# Mutating a minibinder against an HTH arsR-type protein

The target is an HTH arsR-type domain-containing protein from Actinomycetes.

Target sequence: MASKKITDVAALKAFAHPLRIRLDRALATAGRATATQLADLVDEPVSLVSYHLRKLAEYGYIEEAPQQSGDGRERWWQPAADVVNMHWKDFADDPEGVAAYVGTSHQIVSARMTNLMAYVDNQAAWPTVWATAAFGGGFLLKLTAAELQEMAEEAAAFQDRWLARSRAAEEAGDTEGREHVELQMYGYPFRP

Starting binder: MLRVLVIPLEKLNKNGRIEPFYFVFDDDDDDDDIYYFFLYLIRTGFSEEDIIKAAKQLLDFFLN

This is the structural model for those sequences.
Amino acid sequence: MASKKITDVAALKAFAHPLRIRLDRALATAGRATATQLADLVDEPVSLVSYHLRKLAEYGYIEEAPQQSGDGRERWWQPAADVVNMHWKDFADDPEGVAAYVGTSHQIVSARMTNLMAYVDNQAAWPTVWATAAFGGGFLLKLTAAELQEMAEEAAAFQDRWLARSRAAEEAGDTEGREHVELQMYGYPFRP
Amino acid sequence: MLRVLVIPLEKLNKNGRIEPFYFVFDDDDDDDDIYYFFLYLIRTGFSEEDIIKAAKQLLDFFLN
Repeated sequence: MASKKITDVAALKAFAHPLRIRLDRALATAGRATATQLADLVDEPVSLVSYHLRKLAEYGYIEEAPQQSGDGRERWWQPAADVVNMHWKDFADDPEGVAAYVGTSHQIVSARMTNLMAYVDNQAAWPTVWATAAFGGGFLLKLTAAELQEMAEEAAAFQDRWLARSRAAEEAGDTEGREHVELQMYGYPFRP
Repeated sequence: MLRVLVIPLEKLNKNGRIEPFYFVFDDDDDDDDIYYFFLYLIRTGFSEEDIIKAAKQLLDFFLN
């Protein structure tokens, strides 16, 4: 699977709905699923879920999975990409593009923070080995724009290596002792 | 030109935290997009006041 680059407002909107973000995440963790299975996972009616899955498919975030023996006539879904990217520069020259980008960014970040806070709220329920391995934090730097871009490239390379390692294990059937792990990374300038 | 509307909403989640939501619409959204938006709000448990406010914003957006 490859990365998907979001380059227009319709694609931004199609991804950045709260239920669609939850469905995309549920499908990514399941690998492949029917609308009925996804509806159970997100606790929503199948009709509502089916509508949102079709929207995700229309814009290429998910795709129909190959038929497998025993699947019957149900439609099975799978992710179309491992990583979804959007970049300010693709929207910055259009005021409505800016509005869509900012609104989409708010929704995506809000969903990610909700997921992080769920871990924070439930951290005590995890075995010590997992709670100890979990990490987070931030630090303040003083950089040029070129240095920030260089750091972003290093972060992307780091993420690519870990994605490749995770996929290799999955492809080899190495599933014991593995949990889903979310990594969120943000680097941005500010003025105090 | 394609106009965009962002509807910010928030809701108290079951862990006692305020969860923010941001919904994005444009001129190309149709009746199905609007129908499923309100269905989601109702099922998620947004207040009648929030649902009415969202409806007014959408009405104003599409009538202007």

All structures and binding effects here are computational predictions, not experimental measurements.

## P20→S and Y22→K

In the binder's second strand, P20 grazes target S110, while Y22 packs against H106, Q107 and S110 and hydrogen-bonds to Q107 through its backbone. The variant greatly underperforms the starting design in silico and is discarded. No reliable pose emerges. Losing the aromatic ring may be responsible, but the two effects cannot be separated.

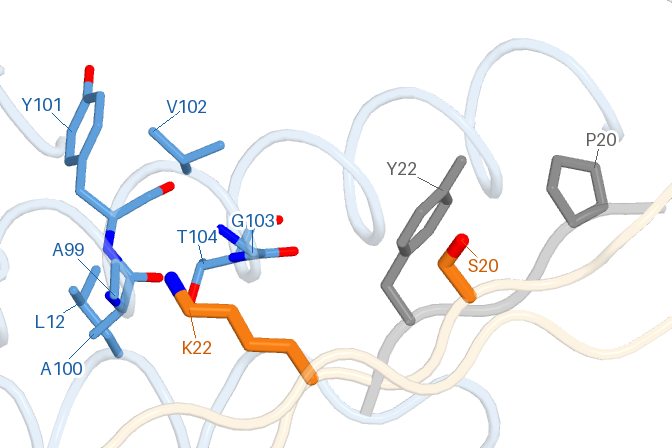
Y22→K and P20→S, overlaid on the earlier pose near target A100, G103 and T104, with old side chains gray, new ones orange and target residues blue. Throughout, dashed lines are the polar contacts of just the one model drawn; the text counts only contacts that most of the models share.

## P20→K and R43→H

Alongside P20, this variant changes R43, which sits in the binder's first helix, salt-bridges to target E44 and packs on P45. Predicted affinity is higher, making this the best design so far. K20 forms a backbone hydrogen bond to S110, plausibly because lysine has the amide hydrogen that proline lacks. H43 hydrogen-bonds to E44 and rests against E44 and P45. Binder V24 also gains target T104, and Y40 gains E44 and L48.

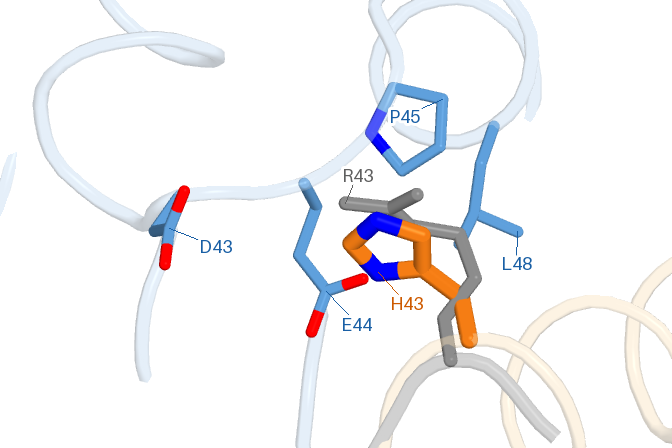
R43→H beside target D43, E44, P45 and L48.

## F25→H and Y36→F

The binder's strand residue F25 brushes target K13, and its helical Y36 packs against L48 and Y51. The pair is predicted to be strongly deleterious and is dropped. Without a dependable pose, it is unclear whether the more polar ring at 25 or the missing hydroxyl at 36 matters.

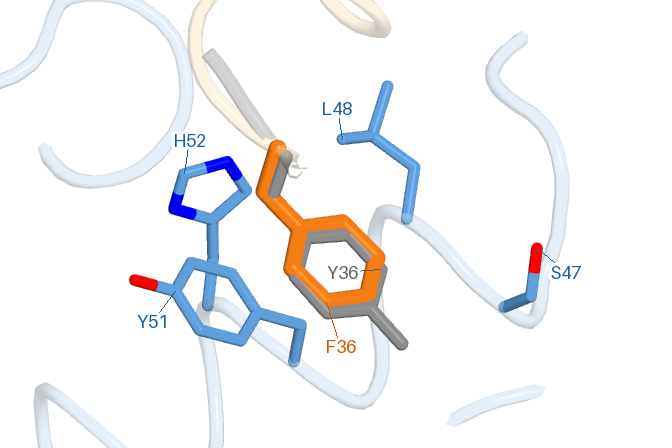
Y36→F near target S47, L48, Y51 and H52.

## R17→M and Y22→L

Binder R17, in the second strand, lies against target M117 and salt-bridges to D121; Y22 covers H106, Q107 and S110. Predicted affinity falls far below that of the best design so far, so neither mutation stays. The pose is uncertain, but methionine cannot form the salt bridge, and leucine lacks tyrosine's flat face.

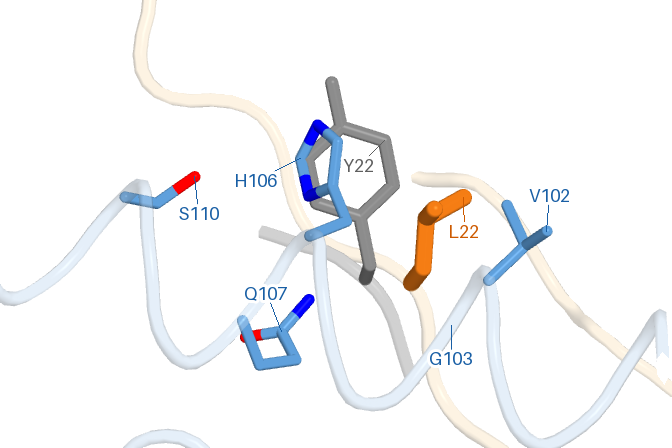
Y22→L near target H106, Q107 and S110.

## L2→K and D33→I

L2, near the binder's N-terminus, skims target E96. D33, in the first helix, hydrogen-bonds to Y51 and salt-bridges to K55. These mutations are predicted to be very harmful and are rejected. K2 still only skims E96, I33 hardly reaches Y51, and binder V24 loses T104. A branched hydrophobe may suit this polar site poorly, though K2 could also contribute.

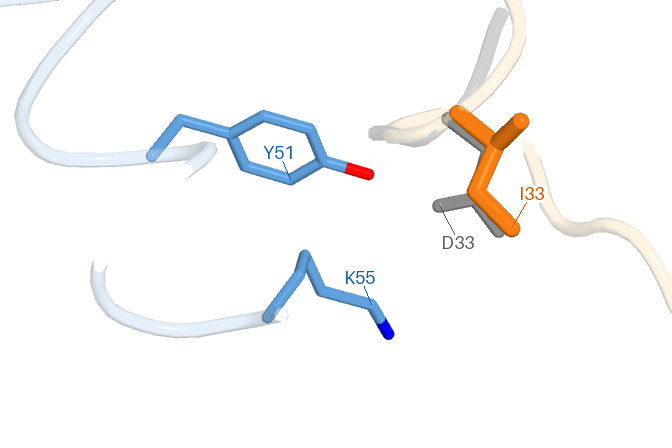
D33→I beside target Y51 and K55.

## R17→A and K20→R

Binder R17 contacts target M117 and D121, while K20 bonds through its backbone to S110. The variant underperforms badly in silico and is set aside. R20 keeps the backbone bond, but A17 makes no lasting contact. As with methionine, this suggests a need for arginine's charge at 17, although neither change is tested alone.

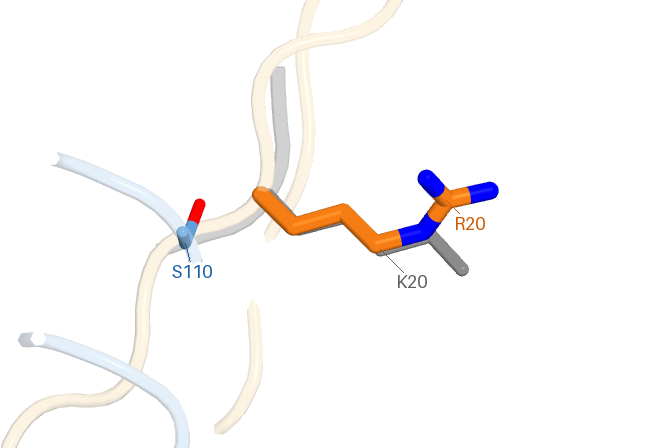
K20→R beside target S110.

## R3→K and K20→Y

The binder's loop residue R3 lightly touches target E96, and K20 bonds to S110. Predicted affinity is lower, and both mutations are dropped. K3 and Y20 preserve those contacts, while binder V24 loses T104. The contacts offer no clear explanation.

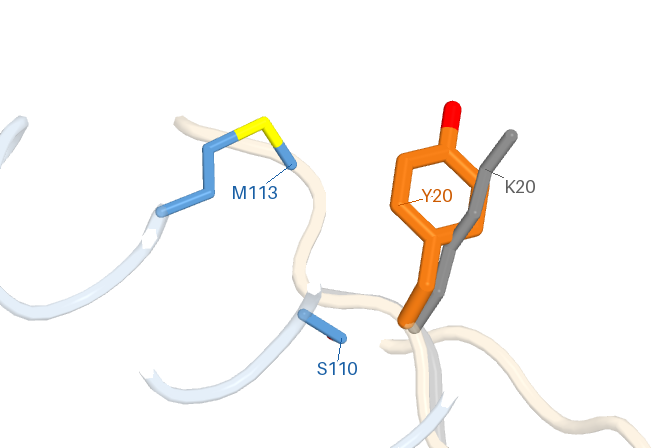
K20→Y near target S110 and M113.

## D32→E and T44→N

In the binder's first helix, D32 just reaches target Y51, and T44 hydrogen-bonds to target E44. The combination is predicted to be beneficial and becomes the best design so far. E32 packs on Y51 and salt-bridges to R54, while N44 retains the hydrogen bond. Glutamate's extra reach may explain the gain, despite binder V24 losing A100 and Y40 losing E44.

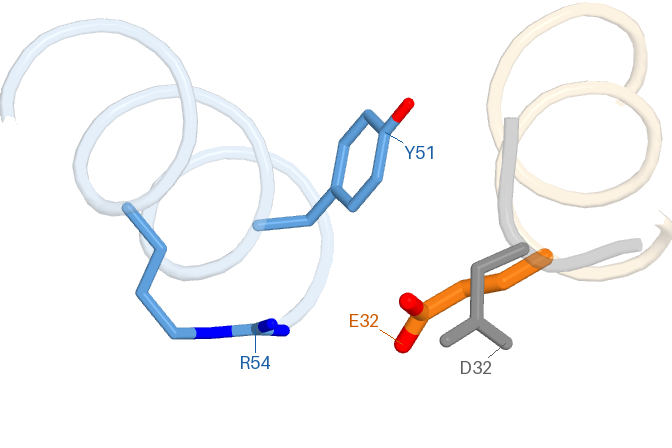
D32→E beside target Y51 and R54.

## L2→I and I52→E

Binder L2 grazes target E96; I52, in the second helix, has no persistent target contact. The pair is predicted to be neutral and is not kept. Neither replacement adds an interaction, and binder Y22 loses S110 at little apparent cost.

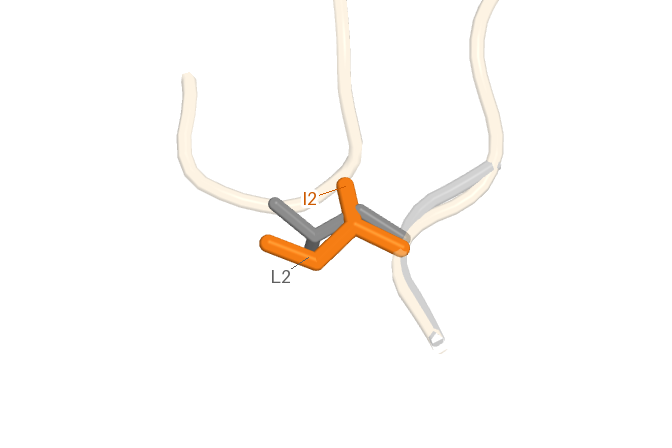
L2→I, with no target residue close enough to be drawn.

## N15→S and L39→V

The binder's loop residue N15 brushes target D121, and its helical L39 packs on L48. Predicted affinity is essentially unchanged, so the best design so far stands. S15 hydrogen-bonds to D121, and V39 still reaches L48, suggesting that a smaller hydrophobe can serve here.

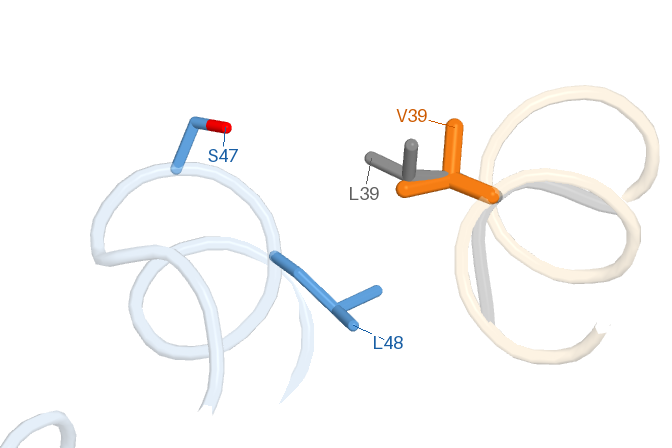
L39→V beside target S47 and L48.

## N15→A and D26→N

Here N15 changes together with the binder's strand residue D26, which packs against and salt-bridges to target K13. The mutations are predicted to be harmless, but are not adopted. A15 only grazes D121, and binder Y22 loses S110. N26 keeps the packing and hydrogen-bonds to K13, so a neutral polar group may suffice.

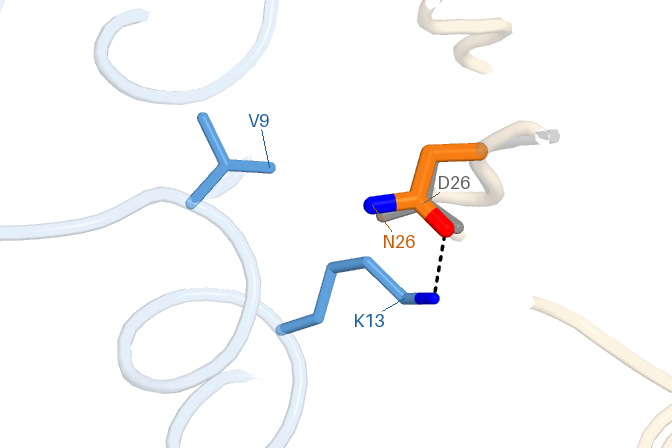
D26→N near target V9 and K13.

## N15→S and D33→S

Binder N15 lies at the edge of target D121, while D33 engages Y51 and K55. In silico, the variant matches the best design so far without replacing it. S15 bonds to D121, S33 gives up both polar interactions, and binder Y22 loses S110. Either S15 compensates or D33's bonds are dispensable; their loss alone may therefore not explain the I33 variant.

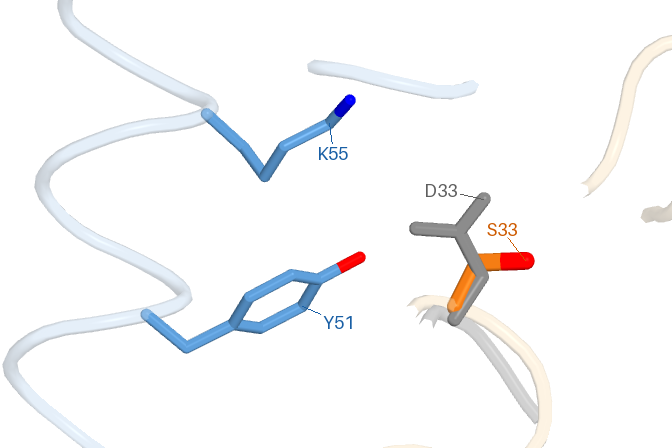
D33→S beside target Y51 and K55.

## N15→S and D27→N

N15, with its light touch on target D121, now changes alongside D27, a binder loop residue without stable target contacts. This variant outperforms the best design so far in silico and replaces it. S15 again bonds to D121, and N27 stays off the target. Binder L2 now packs on V9 and E96, and V24 regains A100. Since the other S15 variants are neutral, removing a charge from this acidic loop may help indirectly.

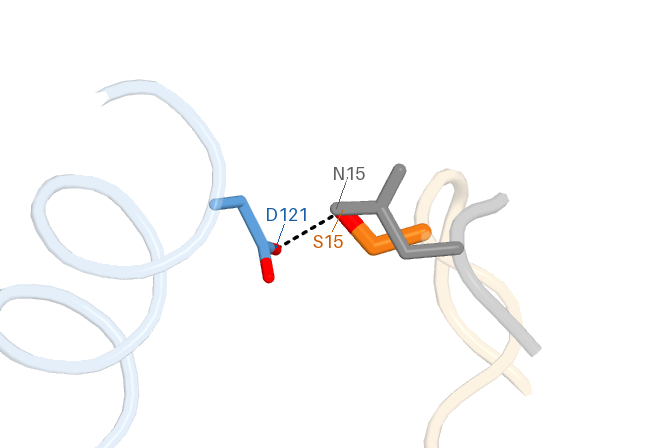
N15→S beside target D121.

## K20→S and H43→R

Binder K20 bonds to target S110, and H43 packs against E44 and P45. The pair is predicted to be deleterious and is discarded. S20 keeps the backbone bond, while R43 restores the E44 salt bridge, packs on P45 and hydrogen-bonds to the backbone of target D43. These favorable-looking contacts leave the decline unexplained.

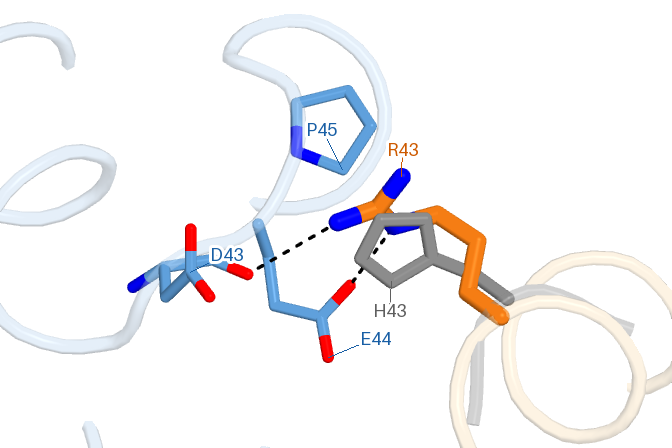
H43→R near target D43, E44 and P45.

## V4→Y and K20→L

V4, in the binder's first strand, nestles against target E96, A99 and A100, with a backbone hydrogen bond to E96; K20 bonds to S110. Predicted affinity drops sharply, and the variant is rejected. No convincing pose is found. Tyrosine may be too bulky for valine's site, although L20 could contribute.

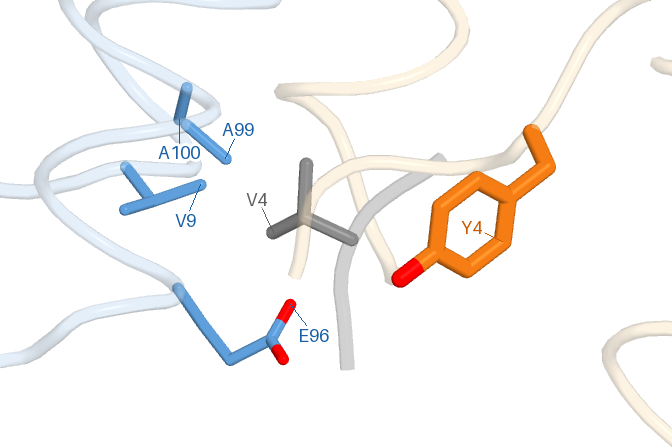
V4→Y, overlaid on the earlier pose near target V9, E96, A99 and A100.

## F21→N and V24→Y

In the binder's second strand, F21 packs on target P18, and V24 fits among K13, A100, G103 and T104. The mutations are predicted to be highly harmful and are dropped. N21 still touches P18, but Y24 packs only on K13 and A16. Binder V4 loses A99 and A100, and V6 loses G103, although Y36 gains S47. The large ring may push the strands away from the target helix.

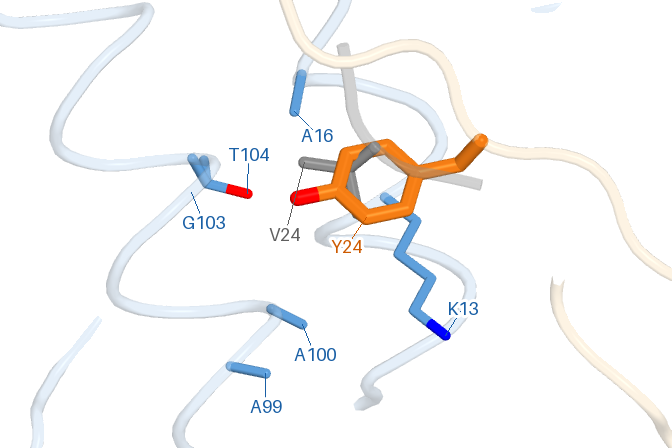
V24→Y among target K13, A16, A100, G103 and T104.

## F21→Y and F23→Y

Binder F21 rests on target P18, and F23 on H17 and P18. The variant underperforms by a wide margin in silico and is not retained. Both tyrosines keep these contacts, and binder Y40 gains E44, so the contacts do not explain the result. Burying the added hydroxyls may be costly.

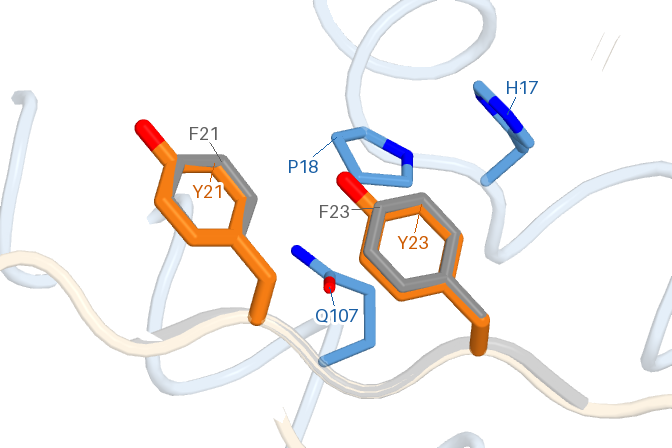
F23→Y and F21→Y near target H17, P18 and Q107.

## What the predictions favor

The best design overall carries N15→S, P20→K, D27→N, D32→E, R43→H and T44→N. It far outperforms the starting design in silico, with a confidently modelled interface.

Final binder: MLRVLVIPLEKLNKSGRIEKFYFVFDNDDDDEDIYYFFLYLIHNGFSEEDIIKAAKQLLDFFLN

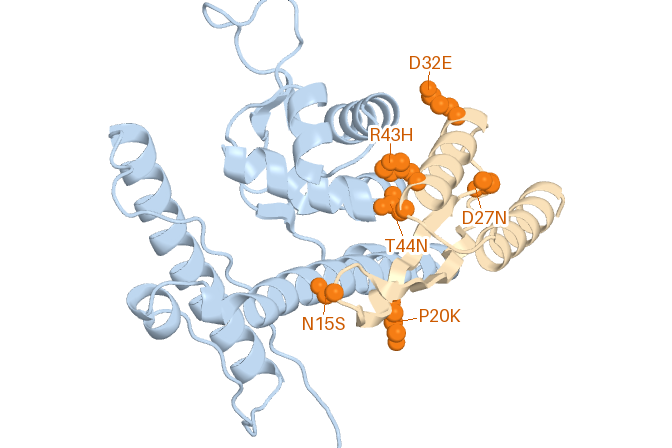
The final complex, with the target pale blue, the binder pale orange and side chains that differ from the start as orange spheres.

Because mutations come in pairs, individual preferences remain inferences. The predictions favor compact hydrophobes at binder positions 4, 6 and 24, against the target's A99–T104 surface. They favor phenylalanines at 21 and 23 over target H17 and P18, and tyrosine at 22 against H106 and Q107. Binder Y36, L39 and Y40 cover target L48, with valine also tolerated at 39.

Among polar contacts, the favored arrangement places binder S15 and R17 by target D121, K20's backbone by S110, E32 by R54, and H43 and N44 by E44. Binder positions 26 and 33 appear to tolerate neutral polar side chains.

The predictions argue against bulky rings at binder positions 4 and 24, added hydroxyls at 21 and 23 together, and loss of R17's charge or Y22's ring.